# Mutating a nanobody against a SEL1-like repeat protein

The target is a SEL1-like repeat protein from Butyricicoccus, possibly a single domain of it.

Target sequence: MKHINPGEQFRIPMDAVEDDVEKSGNKRLKTIWEKIQQEQDVDAMEYMSLAYIYGNSGLPASLEKGIGFLHLAAQGGCTTAQHYMADCYAYGIGVPQNIGLACRYYRLSTQDSDDELRETARRQLERLQTY

Starting nanobody, numbered sequentially along the chain: DVQLQESGGGLVQAGGSLRLSCAASGSLLDFYRVGWWRQAPGKEREFVARIIVVRGTELADSVKGRFTISIDSAENTLALQMNRLKPEDTAVYYCFASRRRRYWGQGTQVTVSS

Co-folded model of the target and the binder:
Amino acid sequence: MKHINPGEQFRIPMDAVEDDVEKSGNKRLKTIWEKIQQEQDVDAMEYMSLAYIYGNSGLPASLEKGIGFLHLAAQGGCTTAQHYMADCYAYGIGVPQNIGLACRYYRLSTQDSDDELRETARRQLERLQTY
Amino acid sequence: DVQLQESGGGLVQAGGSLRLSCAASGSLLDFYRVGWWRQAPGKEREFVARIIVVRGTELADSVKGRFTISIDSAENTLALQMNRLKPEDTAVYYCFASRRRRYWGQGTQVTVSS
């Protein structure tokens, strides 16, 4: 399933992340990182994604690392992460633009409980009409 | 569970300015979206402005050029600067933040008189 597994494109540099977390001195971030490693915790992946994208919690800002964690969360079934991963593919944010993958992720994200995200995904699917 | 508290509303003459502020009990940078909606009497709540983690700032067409949204990370507050206010801007303004669910503030009244 080569086109369904973009994880090979977003290899997370585990040693570099470990170093970033240690240097941050942030105890909450350290707990979050441990949950990712020990439990593959999807909520923790989301937190790490946002922290890297914004450069929050003492992390150096890194769009690449942030999107890597966003992708992991999306693969873990987080519908909100699937929505924003779709945005990344639709607009080429940190990844090459890929309309097919954007549409796949928007469709997955239509299960999100947030009606604004569902409506946005529907509008994006209409706009991106690849058929 | 996060709590959001708006401040800065009030009565202002048309053409005037107001700055709304929203304080959060947790970091605003823990959310995919943060922003402002408003609701006028007898109308549906409508989008005003938001900051989206991967897409940046979005403003409703009706406020573009007049309103500015920003996060002050040091103060952990979300601000809405409203300039050249019009009577049609009269509404209750709600702060929101969203990650897994959407959180709303209690609202602050903005009244713009002619």

All structures and binding changes here are computer predictions, not laboratory measurements.

## Y32D

In the predictions, the Y32D mutant looks like a better binder than its parent. In CDR1, Tyr32 hydrogen-bonds to the target's Glu46 and rests against Leu50, Leu70, Thr80 and Tyr84. Asp32 gives up most of this but hydrogen-bonds to Tyr84, while the binder's Asp30, Val53 and Val54 gain contacts. A smaller side chain may let the loops settle better, despite the like charge of Glu46 nearby. This mutant becomes the parent.

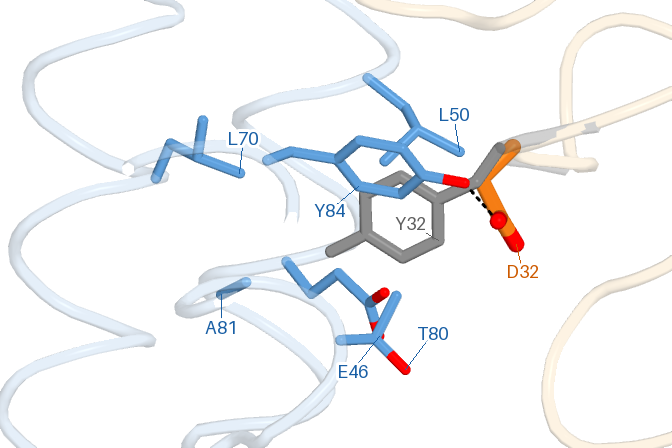
Y32D near the target's Glu46, Leu50 and Tyr84, with the old side chain gray, the new one orange and target residues blue. The close-ups each come from a single predicted structure, whose polar contacts are dashed; a bond that most other predictions lack is treated as absent in the text.

## L29G+R50I

This mutant is expected to bind far more weakly than the parent. In CDR1, Leu29 lies against the target's Tyr54 and Asn56, whereas glycine only grazes Asn56. In CDR2, isoleucine still touches the target's Glu116 but cannot keep Arg50's salt bridge to it. The pose shifts, and either mutation could be responsible.

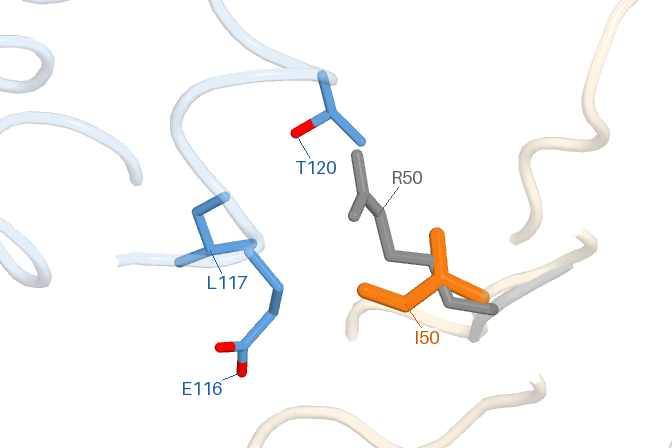
R50I near the target's Glu116, Leu117 and Thr120, with the parent laid onto the new pose.

## I52T

With I52T, the predicted interaction is reinforced. Threonine, smaller and more polar, leans on the target's Tyr84 just as isoleucine does at this CDR2 position, and the binder's Arg55 loses its salt bridge to Asp87. The contacts do not explain the gain. Thr52 joins Asp32 in the parent.

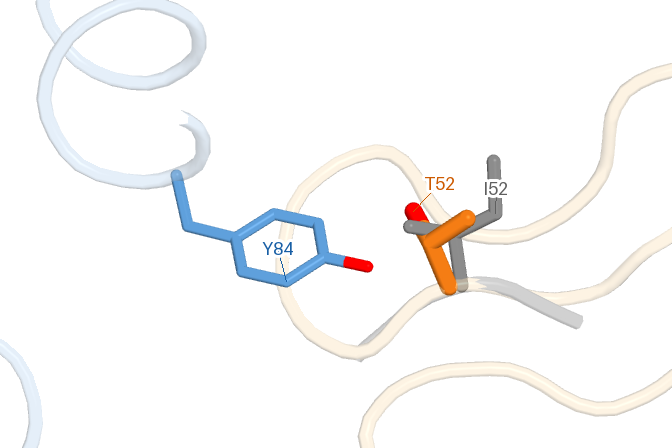
I52T beside the target's Tyr84.

## D32Y

The D32Y mutant is predicted to engage the target far less strongly than the parent. Restoring tyrosine recovers the hydrogen bond to the target's Glu46 but sacrifices the one to Tyr84, and the binder's Asp30 lets go of Tyr47 and Asn56. The ring seems to make its own contacts at a neighbor's expense.

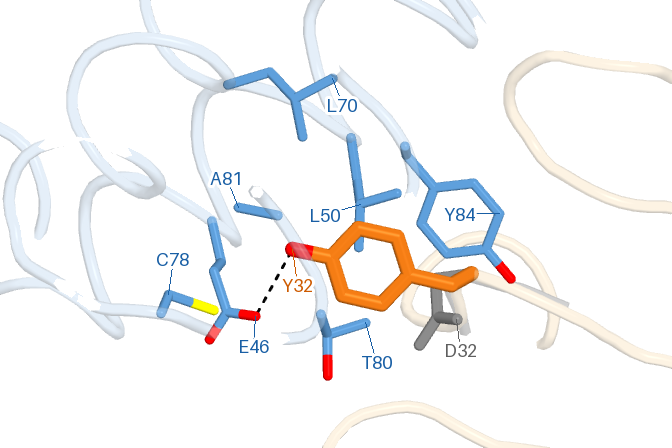
D32Y among the target's Glu46, Leu50, Thr80 and Tyr84.

## F31V

The computed effect of F31V on binding is highly detrimental. In CDR1, Phe31 hydrogen-bonds through its backbone to the target's Tyr54, which Val31 scarcely reaches. The binder's Asp30 also loses Tyr47, and Arg99 loses its hydrogen bond to the Asp43 backbone. Since valine has the same backbone atoms, the ring probably helps shape the loop.

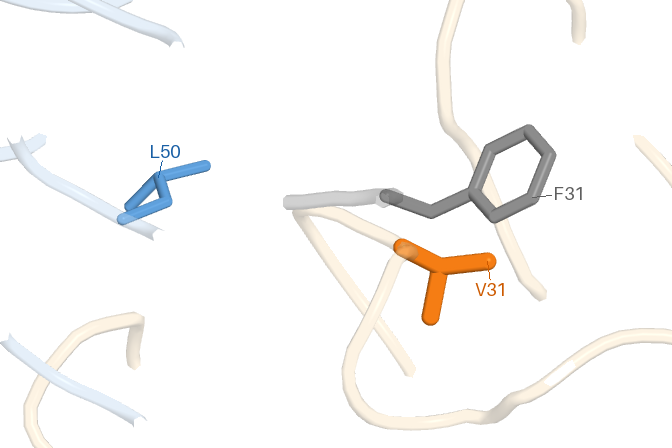
F31V near the target's Leu50.

## T57E+R102K

As modelled, this mutant looks like a better binder than the parent. Position 57, in CDR2, has no lasting target contact with either residue. In CDR3, Arg102 forms salt bridges with the target's Asp114 and Asp115, while Lys102 pairs with Asp114 and Glu116. The binder's Arg50 also gains a hydrogen bond to Thr120. Lysine may fit this acidic patch better, but neither mutation is tested alone. Both are carried forward.

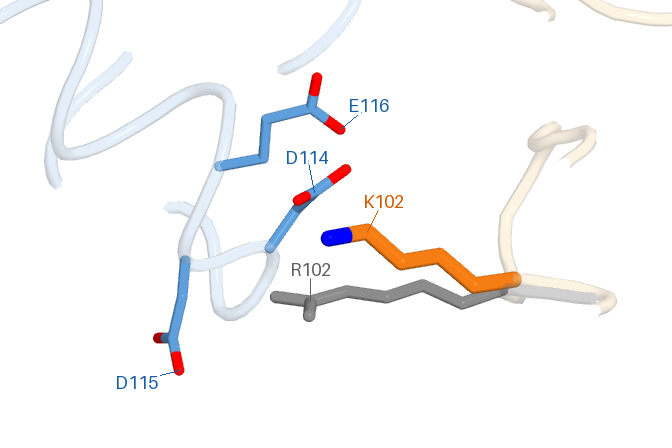
R102K beside the target's Asp114, Asp115 and Glu116.

## R50M+S98Y

Binding is expected to be far weaker for this mutant than for the parent. Methionine cannot reproduce Arg50's salt bridge to the target's Glu116 or its hydrogen bond to Thr120. In CDR3, a bulky tyrosine replaces Ser98, which only brushes the target's Asp114. No reliable pose emerges, so lost charge and crowding both remain possible causes.

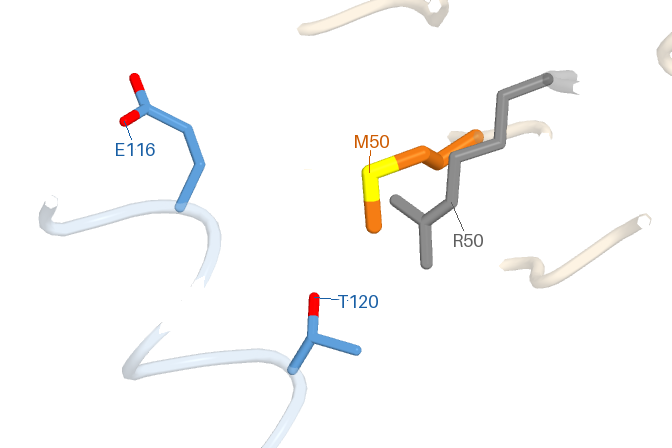
R50M with the target's Glu116 and Thr120.

## D32W

D32W severely undermines the modelled interaction. Tryptophan hydrogen-bonds to the target's Glu46 and spreads across Leu50, Leu70, Thr80 and Tyr84, much as tyrosine does. Yet Asp32's hydrogen bonds to Tyr84 vanish, and the binder's Phe31, Val53 and Arg99 all lose contacts. Again, a large ring appears to disturb its surroundings.

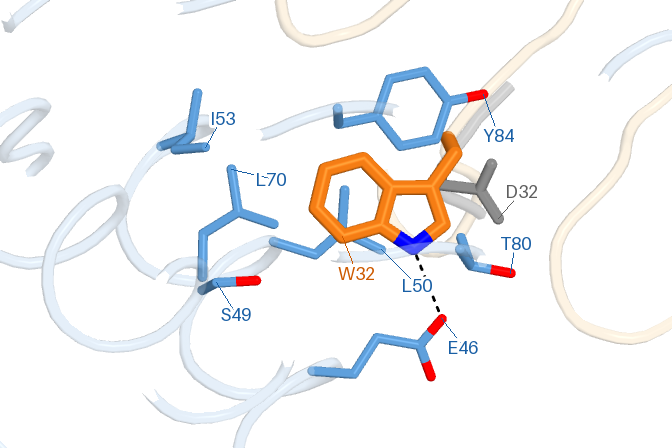
D32W among the target's Glu46, Leu50, Leu70, Thr80 and Tyr84.

## R33I+V54P

This mutant is expected to engage the target much less strongly than the parent. Isoleucine removes the charge with which CDR1's Arg33 bridges the target's Asp114 and Glu116. Proline restricts the CDR2 backbone where Val54 nestles against the target's Tyr84, Asp87, Cys88 and Ile93. The complex cannot be modelled with confidence, and the two effects cannot be separated.

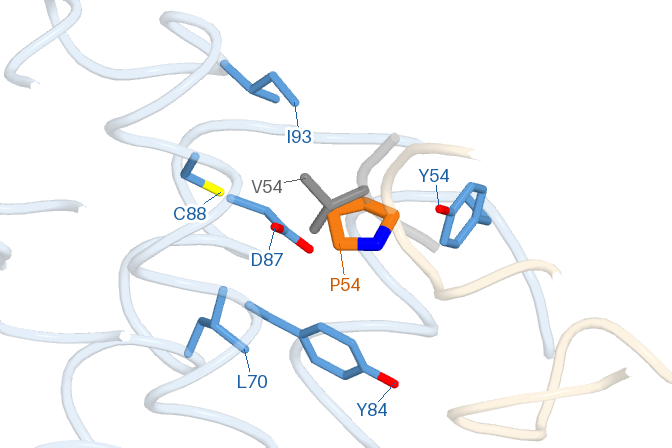
V54P with the target's Tyr84, Asp87, Cys88 and Ile93.

## L29V

The predicted effect of L29V on binding is unfavorable. Valine keeps leucine's contacts with the target's Tyr54 and Asn56, including the backbone hydrogen bond. Next door, however, the binder's Asp30 loses its hydrogen bonds to Tyr47 and Asn56. Leucine's length and shape may position the loop better.

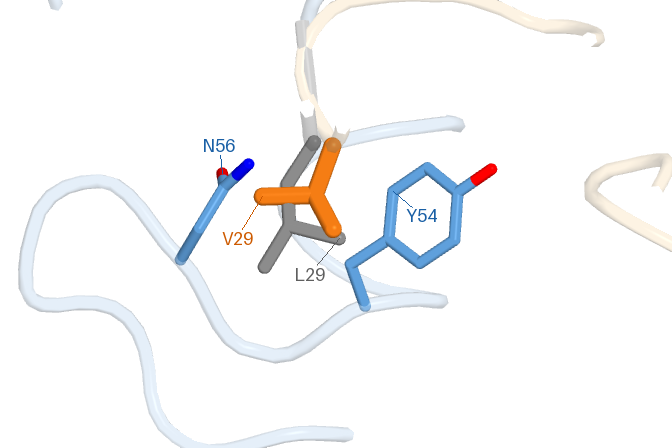
L29V beside the target's Tyr54 and Asn56.

## S98A

In the predictions, the S98A mutant looks like neither a better nor a worse binder than the parent. Ser98 has only a glancing contact with the target's Asp114, and alanine has no steady partner, so the hydroxyl seems dispensable. The parent keeps its serine.

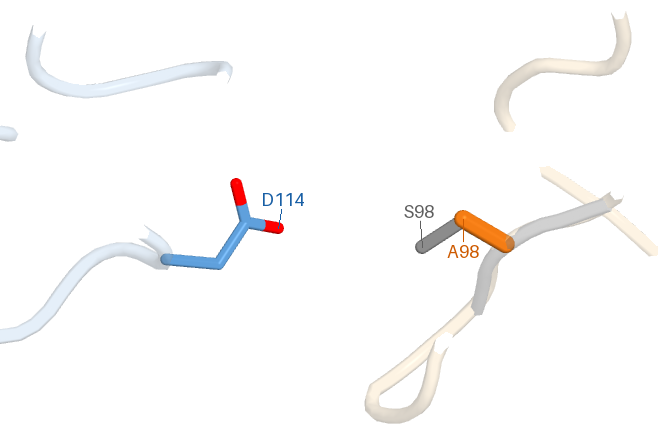
S98A near the target's Asp114.

## L29P+T52V

This mutant is predicted to show far weaker binding than the parent. Proline loses Leu29's contact with the target's Tyr54 and its backbone hydrogen bond to Asn56. Val52, like threonine, sits against the target's Tyr84. Elsewhere, polar contacts are both gained and lost. The local changes point toward proline, but valine could contribute.

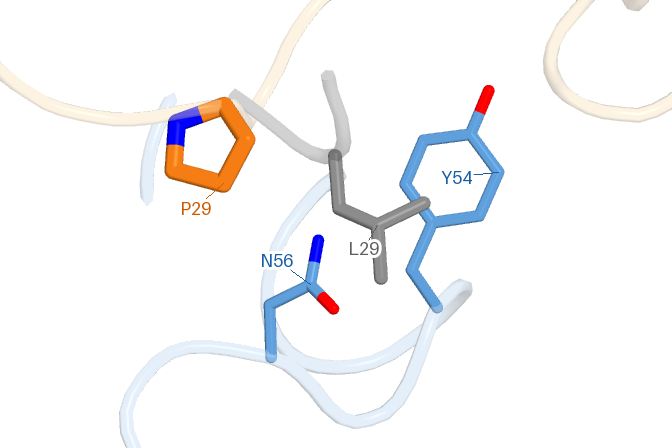
L29P beside the target's Tyr54 and Asn56.

## L29F+D32H

Together, L29F+D32H undermine the predicted interaction. Phe29 keeps the contact with the target's Tyr54 and the backbone hydrogen bond to Asn56, but no longer lies against Asn56. His32 touches Glu46, Thr80 and Tyr84 without aspartate's hydrogen bonds. The result fits the other rings at position 32, although Phe29 may share the blame.

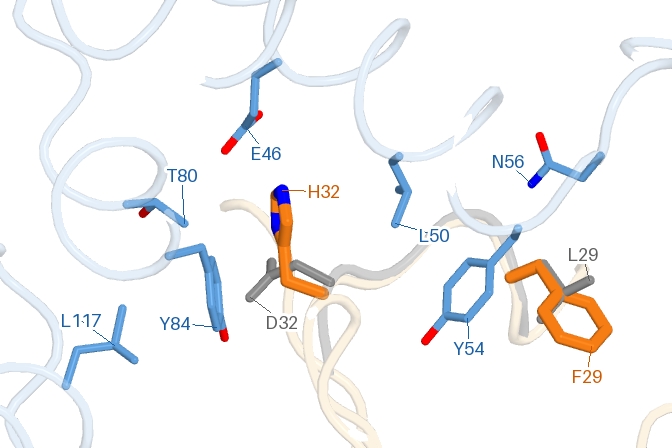
L29F+D32H with the target's Glu46, Tyr54, Asn56 and Tyr84.

## R50Y

The R50Y mutant is predicted to engage the target far less strongly than the parent. Tyrosine touches the target's Glu116 but offers no salt bridge, and the hydrogen bond to Thr120 disappears. This single mutation suggests that arginine's charge and reach matter, consistent with the isoleucine and methionine double mutants.

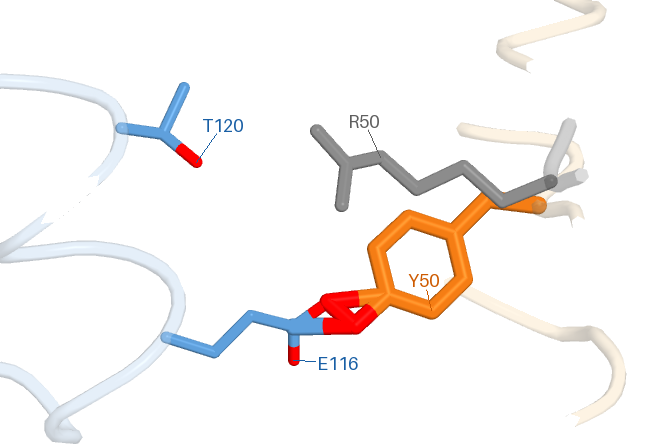
R50Y beside the target's Glu116 and Thr120.

## R100Y

The modelled effect of R100Y on binding is detrimental. In CDR3, tyrosine stays against the target's Asp43 but lacks arginine's salt bridge. The binder's Arg99 also loses its bridges to Asp43 and Glu46, suggesting that the adjacent arginines work together to grip this acidic patch.

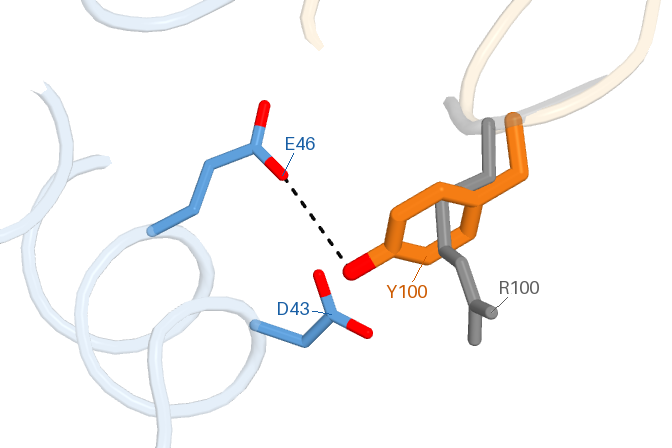
R100Y near the target's Asp43 and Glu46.

## V53K

As modelled, the V53K mutant looks like a far worse binder than the parent. In CDR2, Val53 tucks among the target's Leu50, Ile53, Tyr54 and Tyr84. Lysine keeps only Leu50 and Tyr54, and CDR1 contacts fall away too. A long, charged side chain is probably ill-suited to this hydrophobic spot.

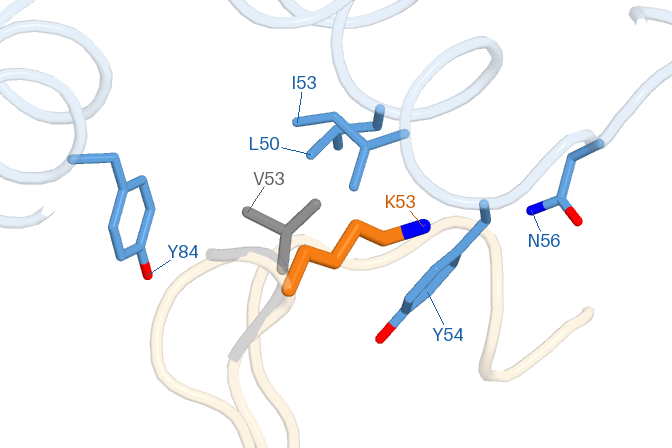
V53K among the target's Leu50, Ile53, Tyr54 and Tyr84.

## What the target wants from a binder

The best design is Y32D+I52T+T57E+R102K, with a confidently modelled interface and predicted binding far stronger than the starting nanobody's.

Final sequence: DVQLQESGGGLVQAGGSLRLSCAASGSLLDFDRVGWWRQAPGKEREFVARITVVRGEELADSVKGRFTISIDSAENTLALQMNRLKPEDTAVYYCFASRRRKYWGQGTQVTVSS

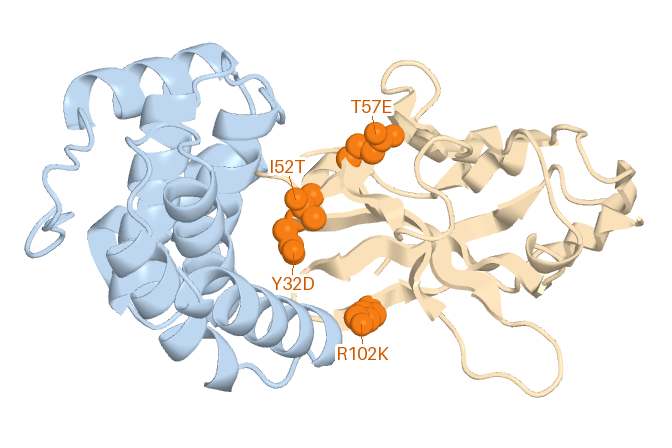
The final complex, with the target pale blue, the binder pale orange and side chains that differ from the start as orange spheres.

The predictions favor positive side chains facing two acidic patches. The binder's Arg33, Arg50 and Lys102 serve the patch around the target's Asp114 and Glu116, while Arg99 and Arg100 serve the one around Asp43 and Glu46. Single mutations support the arginines at 50 and 100 most directly.

On the target's nonpolar and aromatic surface, the predictions favor compact CDR2 residues: threonine at 52 against Tyr84, and valine at 53 against Leu50, Ile53 and Tyr54. The binder's Val54 also fits here, though it is never mutated alone. In CDR1, they favor leucine at 29, phenylalanine at 31 and a small aspartate at 32 that hydrogen-bonds to Tyr84. These residues appear to keep Asp30 in reach of the target's Tyr47 and Asn56. Position 98 tolerates serine or alanine.

By these predictions, a binder should avoid neutralizing the interface arginines, placing a charge at 53, reshaping positions 29 and 31, or filling position 32 with a ring, however much of the target that ring touches.